User: The target is a VWFA domain-containing protein from Rhodococcus: MVEFNKFDVEAAKTLPFYLVFDVSYSMSDVIDAVNGCLSELKDAIGNMPLLADIARVSVISFADSAQVEIPMGDISLASEIYQGHSLLQVRGGTSFSAAFRELKSAIERDIADLKLEGERKVFRPTAFFITDGEPLDRDWQQAFSELTTIKQYPLLYPFGFGDANESTLAAITYPQNRENGKKPAQYFTVKAGASPGAAIEKIAKVVIQSVVSFTQSATEGAPAVQIDTRGTEDVVETHYLDEM

The starting nanobody, numbered sequentially like the target, is: QVQLVETGGGLVQPGGSLRLSCTASGFSIKDHFMNWVRQAPGKGLEWLSGITAGSSSKYYADSVKGRFTISRDNAKNTLYLQMNSLQPDDTAVYFCAKLRLVLEGLKVMLEPDIWGQGTQVTVSS

Folding the sequences together gives this model.
Amino acid sequence: MVEFNKFDVEAAKTLPFYLVFDVSYSMSDVIDAVNGCLSELKDAIGNMPLLADIARVSVISFADSAQVEIPMGDISLASEIYQGHSLLQVRGGTSFSAAFRELKSAIERDIADLKLEGERKVFRPTAFFITDGEPLDRDWQQAFSELTTIKQYPLLYPFGFGDANESTLAAITYPQNRENGKKPAQYFTVKAGASPGAAIEKIAKVVIQSVVSFTQSATEGAPAVQIDTRGTEDVVETHYLDEM
Amino acid sequence: QVQLVETGGGLVQPGGSLRLSCTASGFSIKDHFMNWVRQAPGKGLEWLSGITAGSSSKYYADSVKGRFTISRDNAKNTLYLQMNSLQPDDTAVYFCAKLRLVLEGLKVMLEPDIWGQGTQVTVSS
């Protein structure tokens, strides 16, 4: 085991992550677990300065509207996240349009800002989209198109549990065609029988594993684009788009 | 066969300098996050410095910042650590390593993937 101390860096690499959480009223039974996930991610990144340097994280919540809860940055320094704090709180509605438009606006602003931080190389953002339901708005497809056609479009990984619809999850996975011989795009569901709390705990582990794995591969050239669900397969099911 | 071989250690007086070399075989260091770590007598492993693929990012522990410089020569497949202003507390076995980030439970750690036998550095009057 190698002890990793504080370091000073002329870093040129930044990997942006967006955590996009459904906070609609149906999430009321798990919202405390969702807030716990934020604490776990903050601690995981804070325990590893290399990860804190490269990974930049923003948290967005959505219901009938969407908002940035944690601005893009080093989440290990986010004073808003601490044990027992209910940063994310349930609200009414489920607007995927609001989520996608807020994410688009955030990406456009944040990527520009990150590129100015010491002339860093900023990789394509990754967005984890976590929901337990279907969109209530009818025009989410237009908002999705607006998001996915910008130059800085995110790799978008949906995680669905509860009443989340697989065909909707598949439709919001992006890019849907992973050219150049790479593995197909992925979305994720929770296996039947898992409690909502266990589901959130395992999704959190997958998210943290992905931040670690993508950061590791970014130090070796380019971020990975395949999520590894090892240790969570009893709860989290991986779906590949080209396996229809 | 994958191998890392460290050289350049030795006895040096306080305030002195040494340059460590680490030659890789069986893989190209240009494609990886390469690191120096050390182990002082009776202590655990201490990470010192790392250099990312593409060589635009260099990282240093606070204990060596300003005194040590990591670099590499991709043509020679060799990683370097220039150590200046050495003090007795720098006495250790120095290892070149390819480290990986791993998640054990919810704790992120660095684990050795590939590393060498080490080279002894002794700073003494």

Advisor: Every structure and binding outcome here is a prediction, with no experiment behind it.

User: In the first round, is binding better after K58W/L101D/V108W, or not?

Advisor: Not. It's predicted to be far worse. The binder's L101 and V108 start against a largely nonpolar target patch that includes M48, L50 and L51, while K58 only grazes the target. The variant has no reliable pose. A charge or a bulky ring may suit that patch poorly, but no swap can be blamed alone.

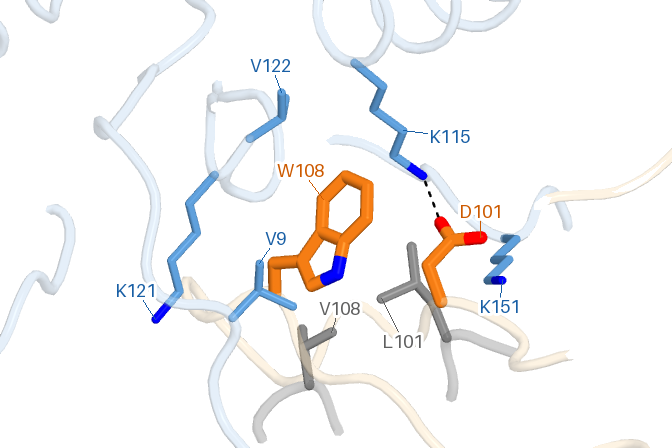
V108W and L101D near target V9, K115 and K121, with the old binder laid onto the new pose, old side chains gray, new ones orange and target residues blue. These views use one predicted model apiece and draw its polar contacts as dashes; only those that persist from model to model count as bonds in the text.

User: Does the F33W/R100S variant lose affinity for the target?

Advisor: No, it gains predicted affinity, and both swaps carry forward. In CDR1, F33 rests on target L50 and T219. In a shifted pose, W33 keeps L50, reaches target Q216 and makes a backbone hydrogen bond to target E220, while framework W47 meets target P49. Binder position 100 only brushes Q216 either way, so the larger ring is a plausible but unproven cause.

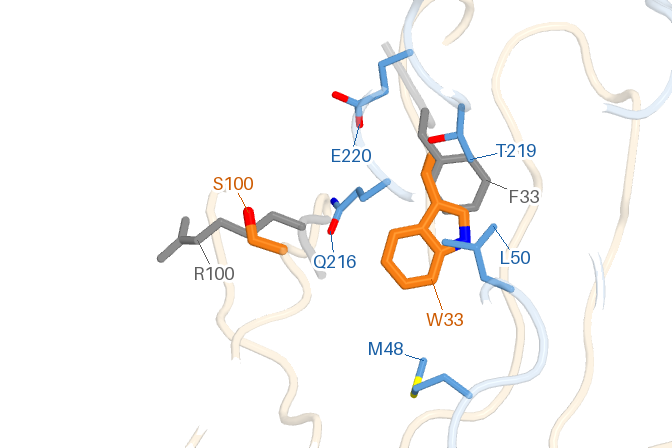
F33W and R100S with target L50, Q216, T219 and E220.

User: I'm curious whether H32G leaves the target bound more firmly than the best design so far does.

Advisor: No, less firmly, by prediction. The binder's H32 hardly meets the target, but with glycine the pose moves, and neighbouring W33 loses target Q216 and its hydrogen bond to E220. Glycine's flexibility may unsettle CDR1.

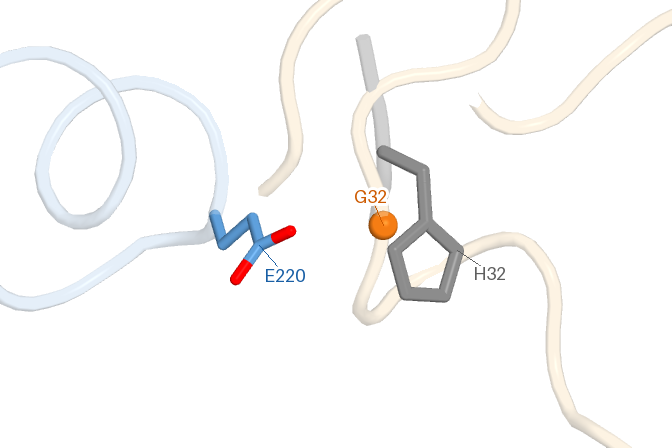
H32G beside target E220.

User: What's the verdict on W33T/S55M?

Advisor: Unfavourable, with much weaker predicted binding. No dependable pose emerges. Threonine probably cannot replace the ring lying against target L50 and Q216, although the swap at binder S55, on the interface's fringe, may also contribute.

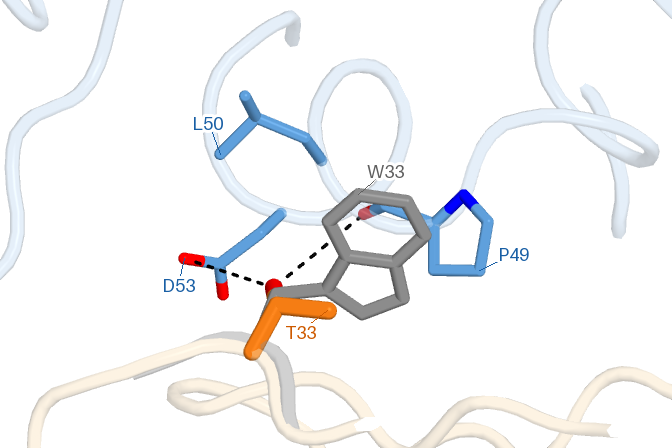
W33T near target P49, L50 and D53, with the old binder laid onto the new pose.

User: Is binding better after D31F/A53S, or not?

Advisor: Not. It's modelled as worse. Binder position 31 stays marginal, and S53 gains a hydrogen bond to the backbone of target T219. However, binder T52 loses T219, and W33 loses target Q216 and its bond to E220, which may outweigh the gain.

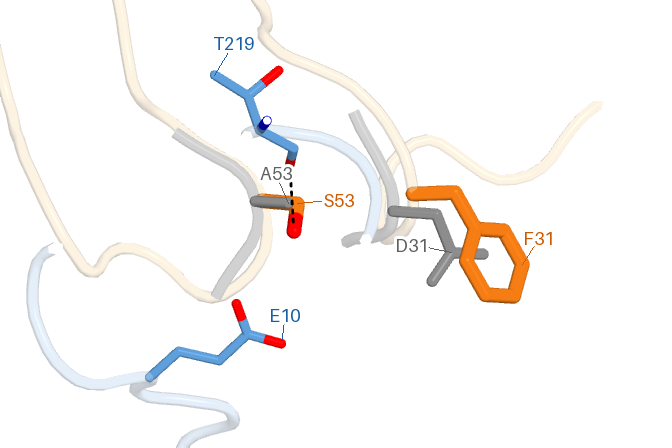
A53S and D31F with target E10 and T219.

User: Does L106I/L110Y cost affinity?

Advisor: Yes, a great deal of predicted affinity is lost. In CDR3, L106 lies against target E40 and K205, and L110 against target M48. The variant cannot be placed with confidence, so its contacts don't reveal which change of shape matters.

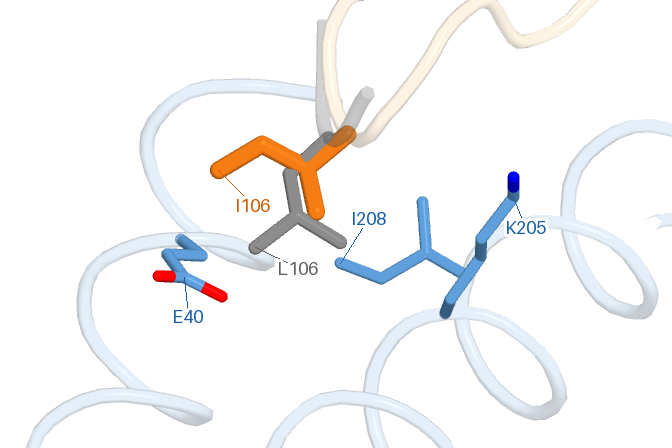
L106I with target E40, K205 and I208.

User: I'd like to know whether V108R holds the target more firmly than the best design so far.

Advisor: No, far less firmly, the prediction says. The binder's V108 nestles among target A44, M48 and L51, and with arginine there is no trustworthy pose. A long, charged side chain probably cannot fit that nonpolar spot.

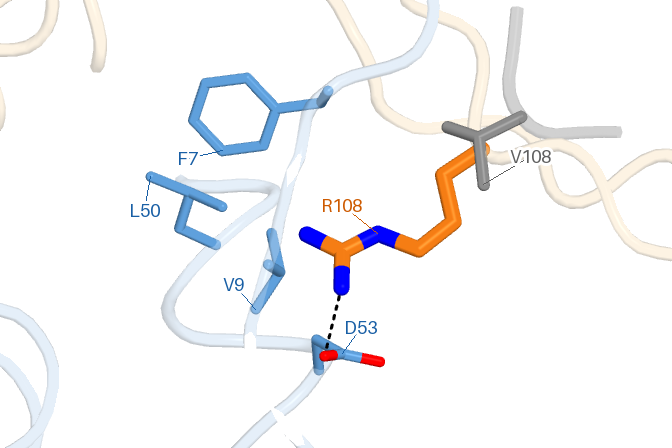
V108R near target F7, V9, L50 and D53, with the old binder laid onto the new pose.

User: What's the verdict on L106W?

Advisor: Favourable: predicted binding improves, and the swap is kept. Leucine reaches target E40 and K205, while tryptophan adds E201, A204 and I208. Its broad ring seems to cover more of the helical surface, including the nonpolar stems of charged residues, enough to offset CDR2 losing its hold on target E10.

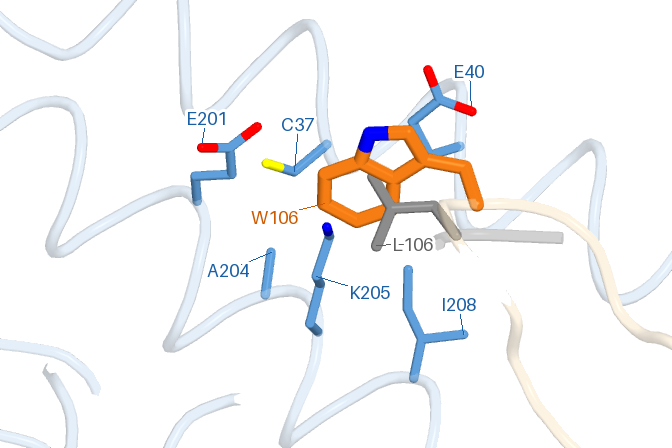
L106W with target C37, E40, E201, A204, K205 and I208.

User: Is binding better after L99I/S100Q/M109G, or not?

Advisor: Better, yes, as computed, and all three carry forward. The binder's Q100 hydrogen-bonds to target Q216, which the shorter serine only skims. I99 retains leucine's backbone bond to that residue, and binder position 109 has no lasting contact before or after. This round doesn't separate their effects.

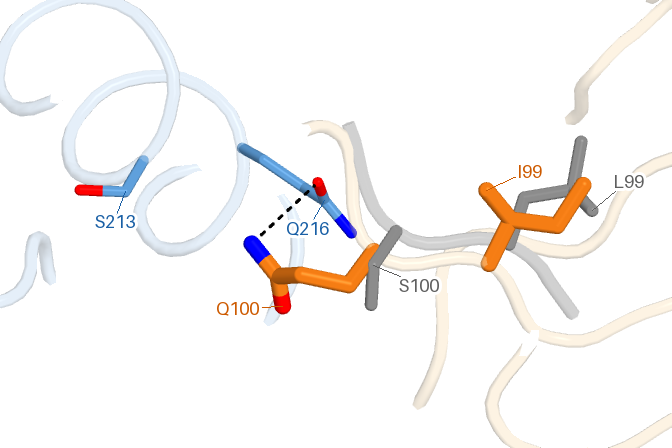
L99I and S100Q with target S213 and Q216.

User: Does the T52F variant lose affinity?

Advisor: Yes, predicted affinity falls sharply. In CDR2, T52 sits against target T219, and phenylalanine also reaches K13, L50 and I54. But the pose shifts, parting binder W47 from target M48 and binder Y59 from target P49, and breaking Q100's bond to target Q216. The ring may wedge the surfaces out of alignment.

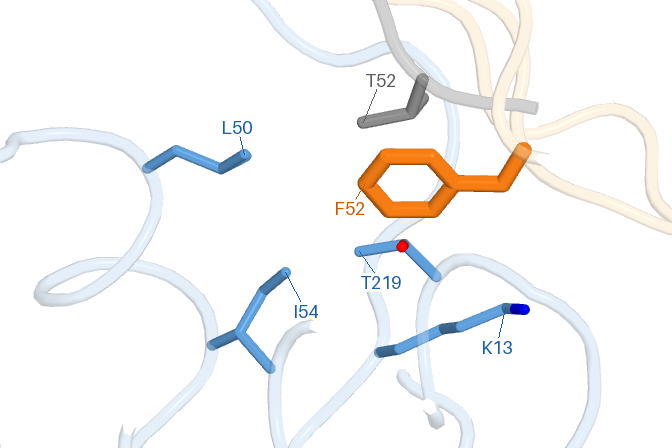
T52F with target K13, L50, I54 and T219.

User: I'm curious whether G54I/Y59K grips more firmly than the best design so far.

Advisor: No, it's expected to grip far less firmly. The binder's Y59 covers target P49, L50 and D53 and hydrogen-bonds to D53, while G54 is peripheral. The variant has no convincing pose. Lysine could in principle pair with D53, but losing the ring, or the backbone freedom of glycine, may cost more.

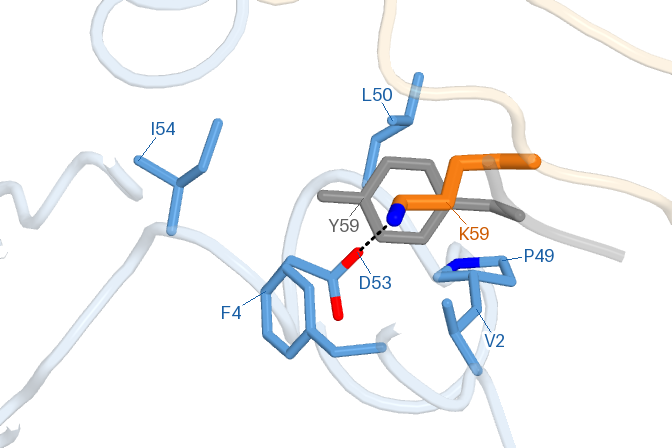
Y59K with target P49, L50, D53 and I54.

User: What's the verdict on D31E/W33L/W106L?

Advisor: Unfavourable, with far weaker modelled binding. The binder's L33 only grazes target L50, Q216 and E220, where tryptophan fits closely, and L106 gives up target E201, A204 and I208. Binder position 31 remains marginal, so losing the rings is the likeliest explanation.

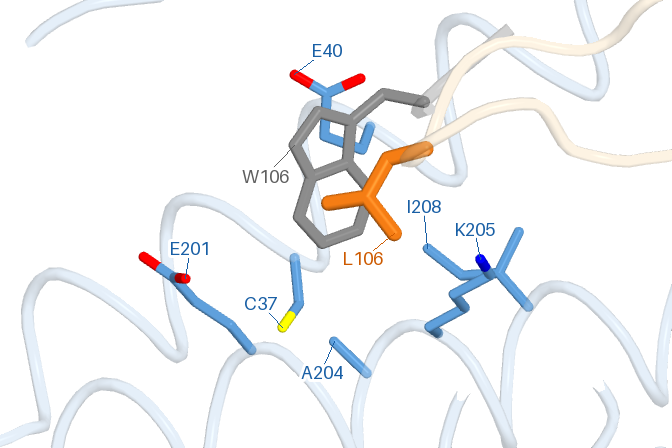
W106L with target E40, E201, A204, K205 and I208.

User: Is binding better after L103Y, or not?

Advisor: Not. It's predicted to be much worse. Tyrosine keeps leucine's contacts with target I208 and Q209 but trades K205 for A44, and binder W106 also loses K205. The larger, more polar side chain may disturb CDR3's fit, despite new hydrogen bonds elsewhere to target T219 and E220.

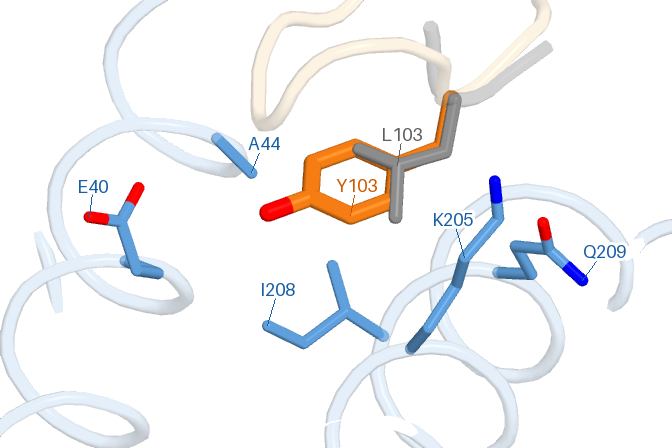
L103Y with target A44, K205, I208 and Q209.

User: Does the Q100R variant lose affinity?

Advisor: No, predicted affinity is about preserved, and Q100 stays. Arginine drops the hydrogen bond to target Q216 and sits near the like-charged target R230, while binder E111 gains a salt bridge to R230. These changes may cancel, or the glutamine's bond may matter little.

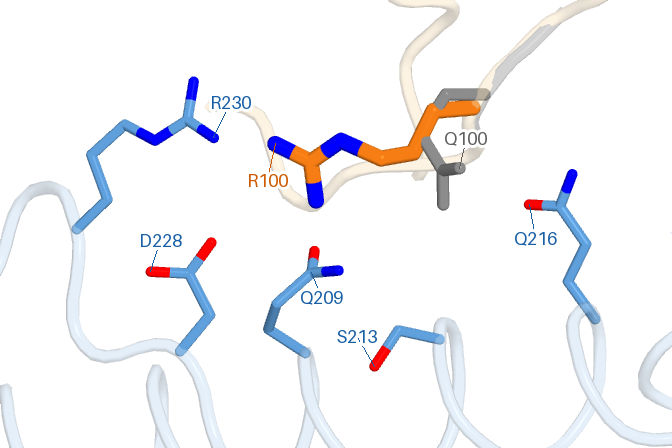
Q100R with target Q216, D228 and R230.

User: I wonder whether V108L leaves the target more firmly bound than the best design so far does.

Advisor: No, about as firmly in the prediction, so V108 stays. Valine at this stage rests on target A44, and leucine adds V212, while binder L103 loses target K205. There seems to be room for a slightly larger nonpolar residue, without clear benefit.

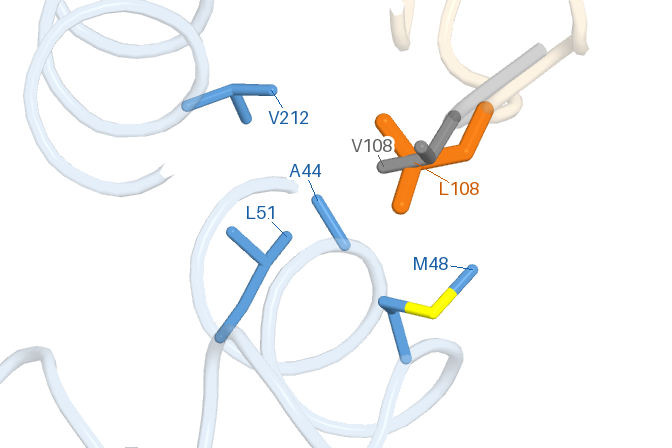
V108L with target A44, M48, L51 and V212.

User: What's the verdict on Q100R/W106L?

Advisor: Unfavourable, with much weaker computed binding. The binder's R100 lacks the hydrogen bond to target Q216, and L106 again loses target E201, A204 and I208. Since Q100R alone is about neutral, the loss points to W106L.

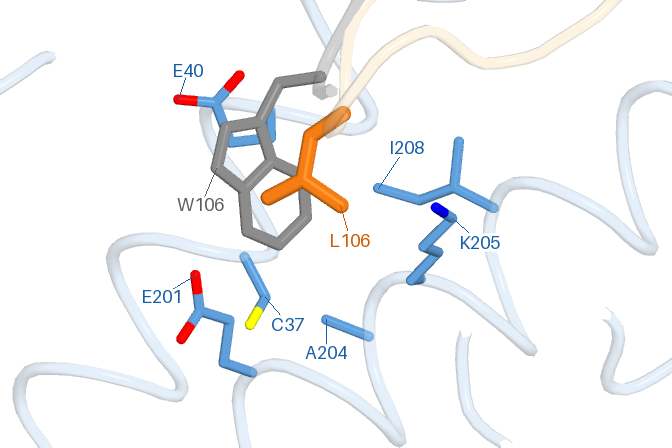
W106L with target C37, E40, E201, A204, K205 and I208.

User: Which design is best overall?

Advisor: The one carrying F33W/L99I/R100Q/L106W/M109G, predicted to bind far better than the start, with a confidently modelled interface: QVQLVETGGGLVQPGGSLRLSCTASGFSIKDHWMNWVRQAPGKGLEWLSGITAGSSSKYYADSVKGRFTISRDNAKNTLYLQMNSLQPDDTAVYFCAKIQLVLEGWKVGLEPDIWGQGTQVTVSS

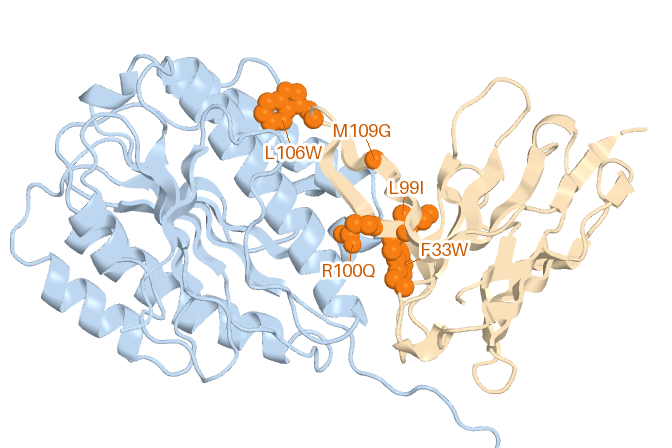
The whole final complex, target pale blue and binder pale orange, with side chains that differ from the start as orange spheres.

User: What does this target want from a binder?

Advisor: The predictions favour broad aromatic side chains against its helices. The clearest case is binder W106, on target E40, E201, A204, K205 and I208. Binder W33 on target L50, Q216 and E220, and binder Y59 on target P49, L50 and D53, also look valuable, though they change only alongside other swaps.

Elsewhere in CDR3, the favoured design uses aliphatic residues: L101 on target M48, L103 on target I208, and valine or leucine at 108 on target A44. Binder positions 99 to 101 hydrogen-bond to target Q216, though arginine serves about as well as glutamine at 100.

The predictions disfavour arginine at binder position 108, phenylalanine at 52, tyrosine at 103 and glycine at 32. Added bulk appears to help where it extends the existing fit, and to hurt where it dislodges the residues that carry the interface.